# Designing a minibinder against bacterial acylphosphatase

Target, bacterial acylphosphatase: MMEEKTSPATGRIRKHVWYSGHVQGVGFRYTAHRLAQRYGVAGFVRNLRDGRVELVAEGQPSEVEAFLNAVSQAMAGYITHQETVCESPEGLTHFRIAY

Starting binder: SLEEFFRRNAGSADSIDDLEIKVIEFLRSNPESGLSEDEALAKYREFAEAARREGLTKPNAEAARLMREILERPLRLQ

Co-folded model of the target and the binder:
Amino acid sequence: MMEEKTSPATGRIRKHVWYSGHVQGVGFRYTAHRLAQRYGVAGFVRNLRDGRVELVAEGQPSEVEAFLNAVSQAMAGYITHQETVCESPEGLTHFRIAY
Amino acid sequence: SLEEFFRRNAGSADSIDDLEIKVIEFLRSNPESGLSEDEALAKYREFAEAARREGLTKPNAEAARLMREILERPLRLQ
Repeated sequence: MMEEKTSPATGRIRKHVWYSGHVQGVGFRYTAHRLAQRYGVAGFVRNLRDGRVELVAEGQPSEVEAFLNAVSQAMAGYITHQETVCESPEGLTHFRIAY
Repeated sequence: SLEEFFRRNAGSADSIDDLEIKVIEFLRSNPESGLSEDEALAKYREFAEAARREGLTKPNAEAARLMREILERPLRLQ
């Protein structure tokens, strides 16, 4: 294959989120991974050494928004603060747990 | 078995926290336990809290015994 075709403009977004609170040791990564399968988003989730959880979600805007809302609802009792930035998509195809 | 699960994973993980996903998936998939997702999460949280309280950080035989004790307790239903 001599050339790759780029996808047409996809309308996909990428959200990068950092969660603070009692977010490690409570099933956060498991919950995020499970929800990502329901909403069809790609990305990753991992524990940071400073005690935060880092999450990236890529996909259609409605799916990314629904996914992030579901994560926040499921983990509401554990999250004390979150920071969200929007980034250019990197073309991720799967949601994985990173280390 | 639970003890075998922890034994297999002891060499590849630095701490119990590193095994969160594998522990929860084991609890869900083990036909002898029969836990739903919510039940497995609840039991994992009990285990992780108790392990922290006892200063237990390694996925060793003591961790396996602690998890077995917790699995024998009734679930708190909401």

All structures and binding outcomes here are computed predictions, and none has been measured.

## Mutant 1

Q: What does Ile21Val, in helix 2 of the starting binder, do?

A: It is expected to help. Ile21 lies against target Arg29, Tyr30 and Ile97. Valine gives up the Arg29 contact, while binder Ala48 now meets target Gly25, suggesting that a smaller side chain lets the helices settle better. This mutant becomes the reference, the design on which further mutations are made and judged.

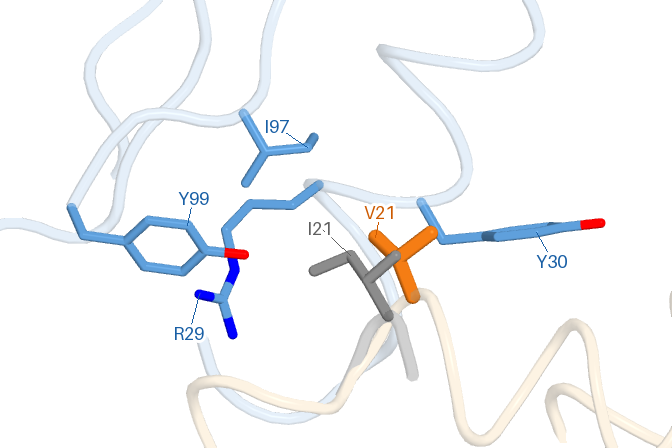
Ile21Val, with the old side chain gray, the new one orange, and target Arg29, Tyr30, Ile97 and Tyr99 blue. Dashes in these pictures mark polar contacts in a single prediction; the text goes by what most predictions agree on, which may be fewer bonds.

## Mutant 2

Q: How does Asp17Tyr + Asp18Trp + Glu20Gln, all in helix 2, fare?

A: It is predicted to be very damaging, and no reliable complex emerges. In the reference, Asp17 and Glu20 form salt bridges with target Arg29, and Asp18 contacts target Tyr99. Losing the charges around Arg29 is a likely cause, though the new aromatic bulk could also matter.

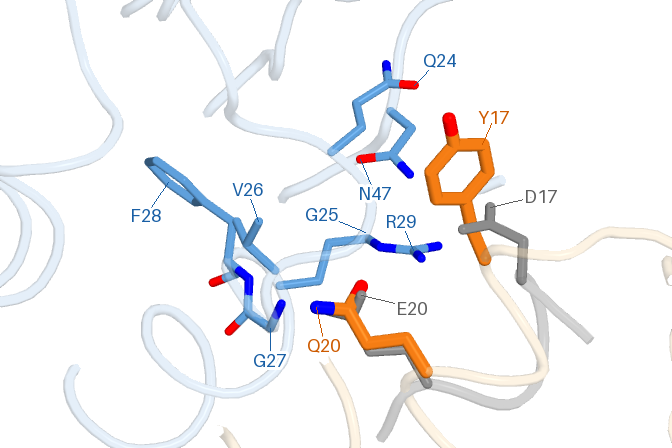
Glu20Gln and Asp17Tyr, overlaid on the reference pose, near target Gln24 to Arg29 and Asn47.

## Mutant 3

Q: What follows from Ile24Leu + Arg45Ile + Arg52Gln, across helices 2 and 3?

A: The mutant comes out far behind in the prediction, with its placement uncertain. Ile24 normally touches target Tyr30, and Arg52 only grazes target His22. Arg45 hydrogen-bonds to the target's Val26 backbone and Tyr78, which isoleucine's side chain cannot do, although its share of the loss is not isolated.

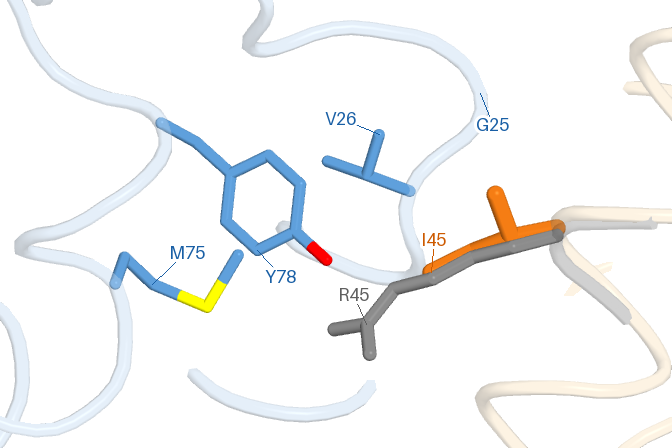
Arg45Ile, overlaid on the reference pose, with target Gly25, Val26, Met75 and Tyr78.

## Mutant 4

Q: How does Asp17Thr + Val21Tyr + Arg45Met compare with the reference?

A: It is predicted to bind much more weakly, without a dependable pose. Threonine removes a charge paired with target Arg29, methionine lacks Arg45's hydrogen-bonding group, and tyrosine may crowd target Tyr30 and Ile97. Any of these could contribute.

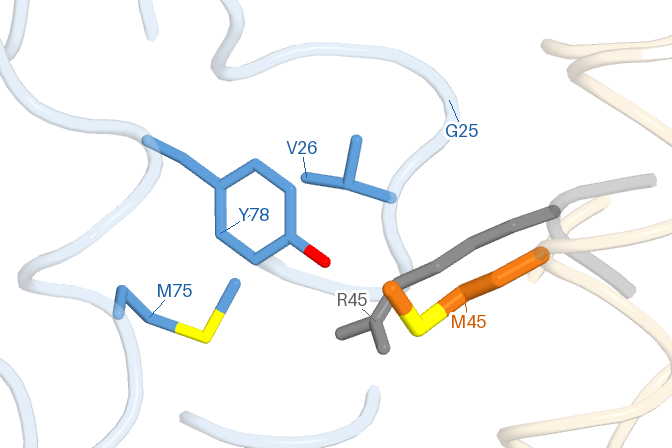
Arg45Met beside target Gly25, Val26, Met75 and Tyr78.

## Mutant 5

Q: What does Glu20Leu do alone?

A: The modelled interaction gets far weaker, and the binder cannot be placed reliably. Glu20 pairs with target Arg29 and hydrogen-bonds to the backbone of Arg29 and Tyr30, near the start of a target helix. Backbone NH groups exposed at a helix start suit a carboxylate, and leucine probably leaves them without a partner.

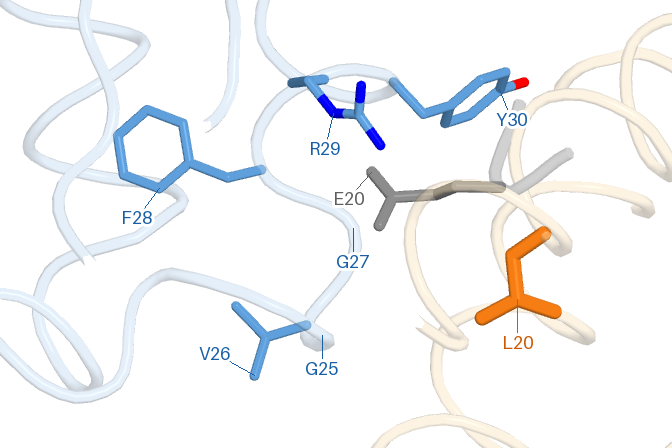
Glu20Leu against the target stretch from Gly25 to Tyr30.

## Mutant 6

Q: What is the effect of Glu25Phe in helix 2?

A: It is predicted to be tolerated, with essentially no change. Glu25 rests against target Tyr30, whereas phenylalanine only brushes it, so the added ring seems to find no useful stacking. The reference keeps Glu25.

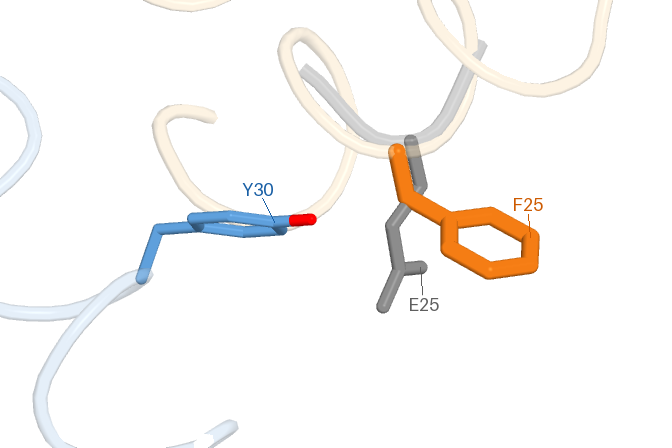
Glu25Phe next to target Tyr30.

## Mutant 7

Q: Where does Glu20Asn + Glu37Trp + Arg45Leu land?

A: It falls far behind in the prediction and yields no trustworthy pose. Glu37, in helix 3, hydrogen-bonds to target Tyr30 and forms a salt bridge with target Arg34. Its carboxylate disappears along with the charged groups of Glu20 and Arg45, so the loss cannot be assigned to one mutation.

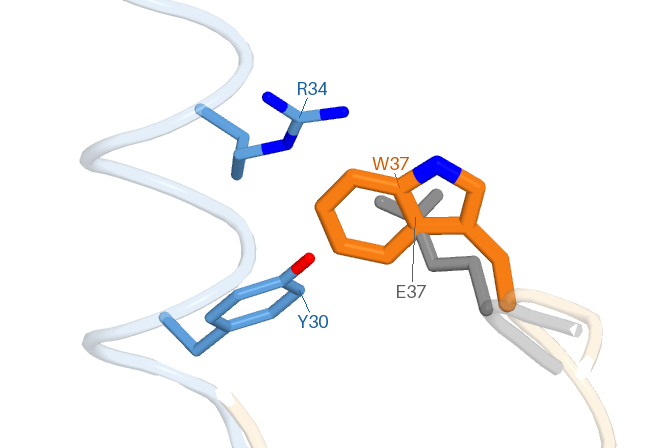
Glu37Trp, overlaid on the reference pose, with target Tyr30 and Arg34.

## Mutant 8

Q: What happens with Val21Ile + Leu41Arg + Ala48Ser?

A: The combination is expected to hurt greatly. Positions 21 and 48 keep their partners, but position 41 in helix 3 shifts from target Tyr30 to Gly27. Binder Glu37 and Arg45 lose their hydrogen bonds to target Tyr30 and the Val26 backbone, respectively. The long, charged Arg41 may be disturbing its neighbours.

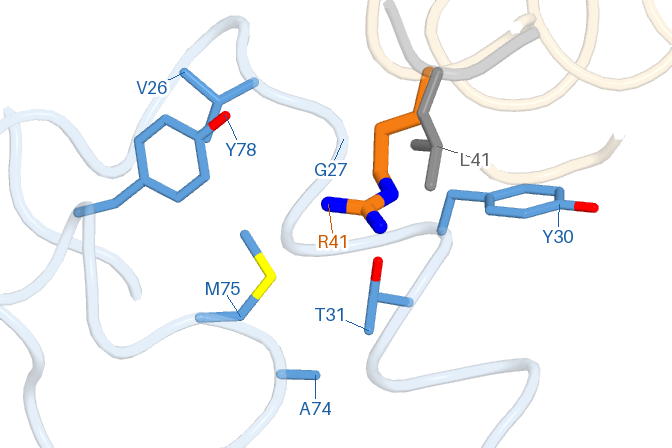
Leu41Arg among target residues including Val26, Gly27, Tyr30, Thr31 and Tyr78.

## Mutant 9

Q: How does Ile24Leu fare by itself?

A: It is predicted to bind more weakly. Both isomers touch target Tyr30, but with leucine, binder Ala48 loses contact with target Gly25. Moving the side-chain branch apparently alters how the binder sits, so shape seems to matter beyond hydrophobicity.

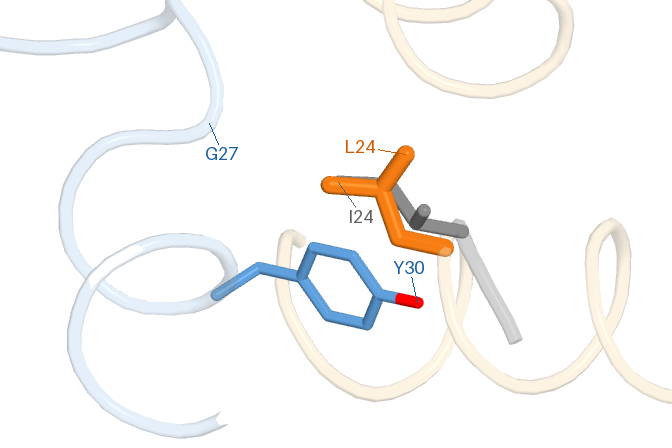
Ile24Leu near target Gly27 and Tyr30.

## Mutant 10

Q: What comes of Glu4Ala + Gly11Asp + Ala48Ser + Asn60Asp?

A: The modelled interaction gets stronger. Ser48, in helix 3, keeps alanine's contact with target Gly25 and adds a hydrogen bond to its backbone. Positions 4 and 11 in helix 1 and 60 in a loop have no lasting target contact. The new bond, absent with the same serine in mutant 8, is a plausible but unisolated cause. All four mutations enter the reference.

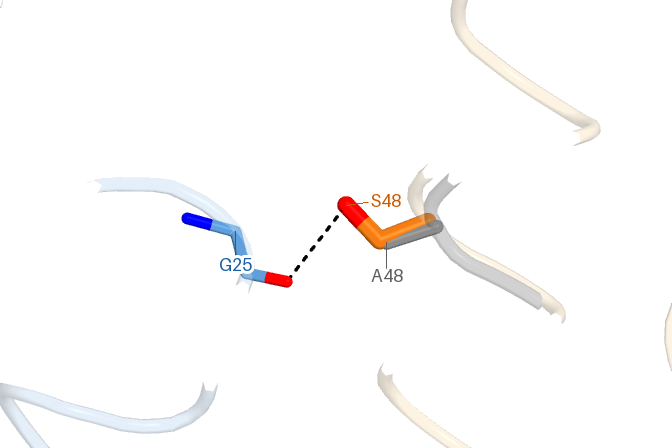
Ala48Ser beside target Gly25.

## Mutant 11

Q: How does Val21Ala + Arg28Ile + Asn30Asp compare?

A: It is predicted to be advantageous. Ala21 still touches target Tyr30 but no longer reaches Ile97. Replacing Arg28 in helix 2 sacrifices a hydrogen bond to target Tyr30, yet removes a positive charge near target Arg34. Binder Asp30, in a loop, makes no consistent contact. Less repulsion or less bulk could explain the gain, and all three mutations join the reference.

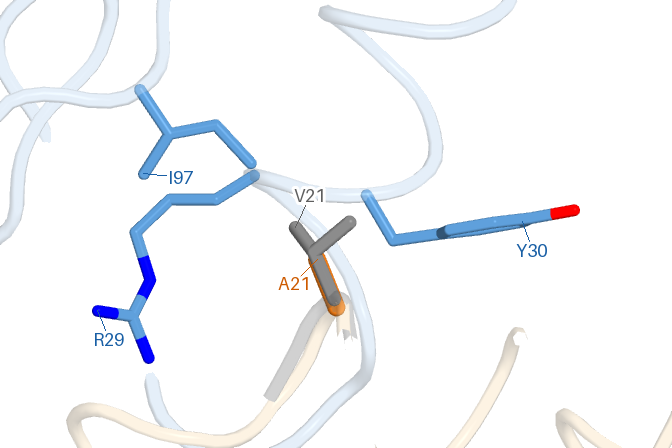
Val21Ala with target Arg29, Tyr30 and Ile97.

## Mutant 12

Q: What does Arg7Ala + Ala21Val + Lys22Pro do?

A: It is expected to hurt. Valine adds contacts with target Arg29 and Ile97, while positions 7 and 22 have no stable target partner. Proline may distort helix 2, or valine may be too large for the best fit.

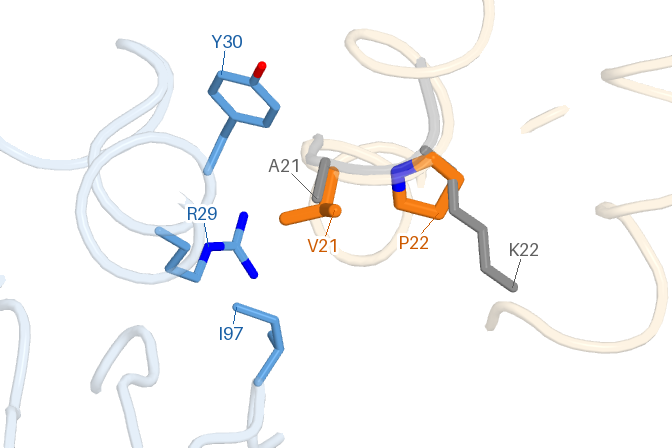
Ala21Val and Lys22Pro with target Arg29, Tyr30 and Ile97.

## Mutant 13

Q: What is the result of Ala13Ile + Ala21Val + Glu32Ala?

A: The modelled interaction gets weaker. Loop positions 13 and 32 make no persistent contact. Val21 again reaches target Arg29 and Ile97, and binder Ile28 settles against target Tyr30, but binder Asp18 loses its backbone hydrogen bond to target Tyr99. Together with mutant 12, this suggests that alanine fits better at 21, although neither mutant isolates it.

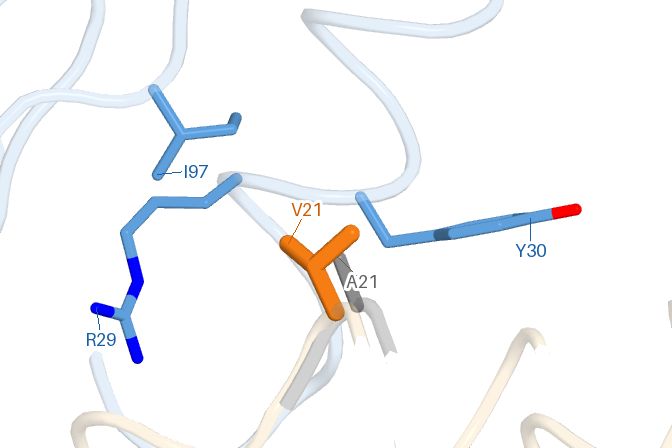
Ala21Val facing target Arg29, Tyr30 and Ile97.

## Mutant 14

Q: How does Phe6Leu + Ile24Leu + Glu37Asp + Leu56Ile perform?

A: It is predicted to be highly damaging. The shorter Asp37 keeps the salt bridge to target Arg34 but loses both packing and hydrogen bonding with target Tyr30. Binder Leu24 and now Ile28 touch that ring, while positions 6 and 56 lack steady contacts. The lost reach probably compounds the cost of Ile24Leu seen in mutant 9.

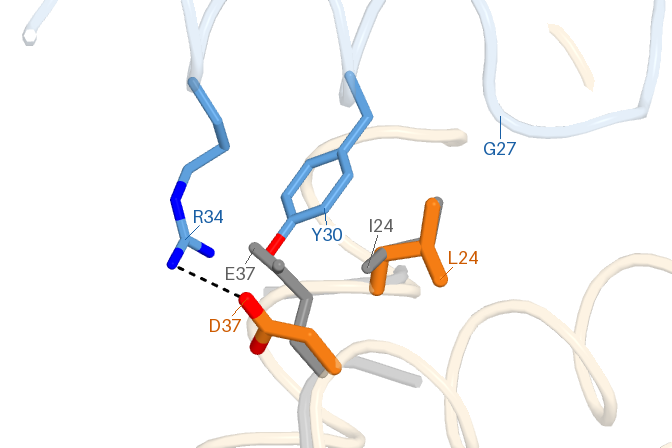
Glu37Asp and Ile24Leu around target Gly27, Tyr30 and Arg34.

## Mutant 15

Q: What effect does Leu41Phe have?

A: The mutant is predicted to bind far more weakly, and its pose is unresolved. Leu41 only lightly touches target Val26, Gly27, Tyr30 and Thr31. Light contact need not mean spare room, and a rigid ring probably does not fit here.

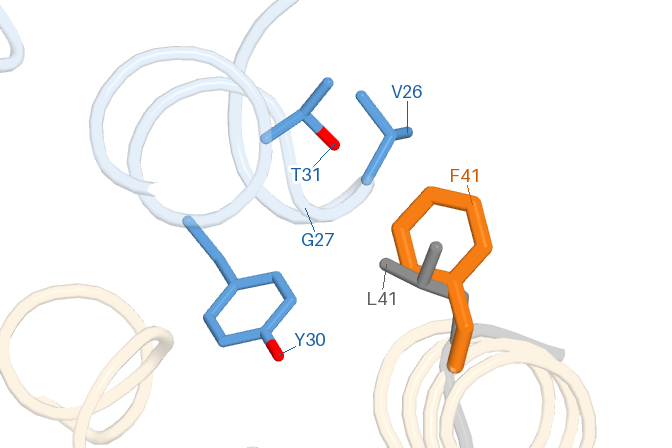
Leu41Phe amid target Val26, Gly27, Tyr30 and Thr31.

## Mutant 16

Q: Where does Asp17Glu + Glu20Ile + Glu25Ile + Arg45Met stand?

A: It comes out far behind in the prediction, with no credible bound arrangement. Position 17 keeps its charge but lengthens, and position 25 tolerates a hydrophobic residue in mutant 6. The likelier causes are the loss of Glu20's bonds to the target backbone from Gly27 to Tyr30, and of Arg45's to target Val26 and Tyr78.

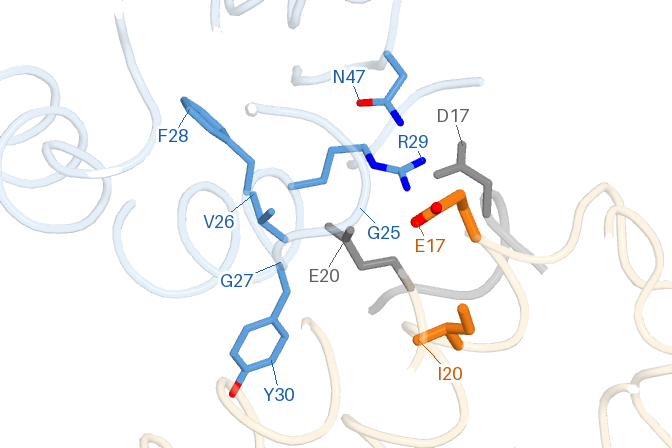
Glu20Ile and Asp17Glu, overlaid on the reference pose, near target Gly25 to Tyr30 and Asn47.

## What the target wants from a binder

The best design is mutant 11, predicted to bind far more tightly than the start: SLEAFFRRNADSADSIDDLEAKVIEFLISDPESGLSEDEALAKYREFSEAARREGLTKPDAEAARLMREILERPLRLQ

Relative to the start, it carries Glu4Ala + Gly11Asp + Ile21Ala + Arg28Ile + Asn30Asp + Ala48Ser + Asn60Asp.

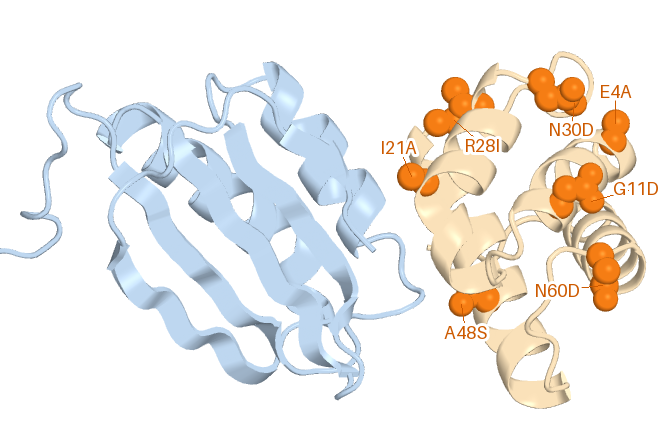
The final complex, with the target pale blue, the binder pale orange and the side chains that differ from the start as orange spheres.

On binder helix 2, the predictions favor acids around target Arg29. Glu20, which also bonds to the target backbone, has the clearest support. Asp17 pairs with Arg29 and bonds to target Asn47, and Asp18 meets target Tyr99. Against target Tyr30, the preference is for isoleucine at 24 and a small residue at 21, while position 25 appears more permissive.

On helix 3, they favor Glu37, long enough to reach target Tyr30 and Arg34, and Arg45, which bonds to target Val26 and Tyr78. Tyr44 lies against target Gly25, whose backbone bonds to the small, polar Ser48. The evidence for 37, 45 and 48 comes from combined mutations, and 44 is untested.

The predictions argue against removing Glu20's carboxylate, using leucine at 24 or enlarging Leu41 and, more tentatively, against a positive charge near target Arg34. Overall, they favor matched polar groups and a close fit over added hydrophobic bulk.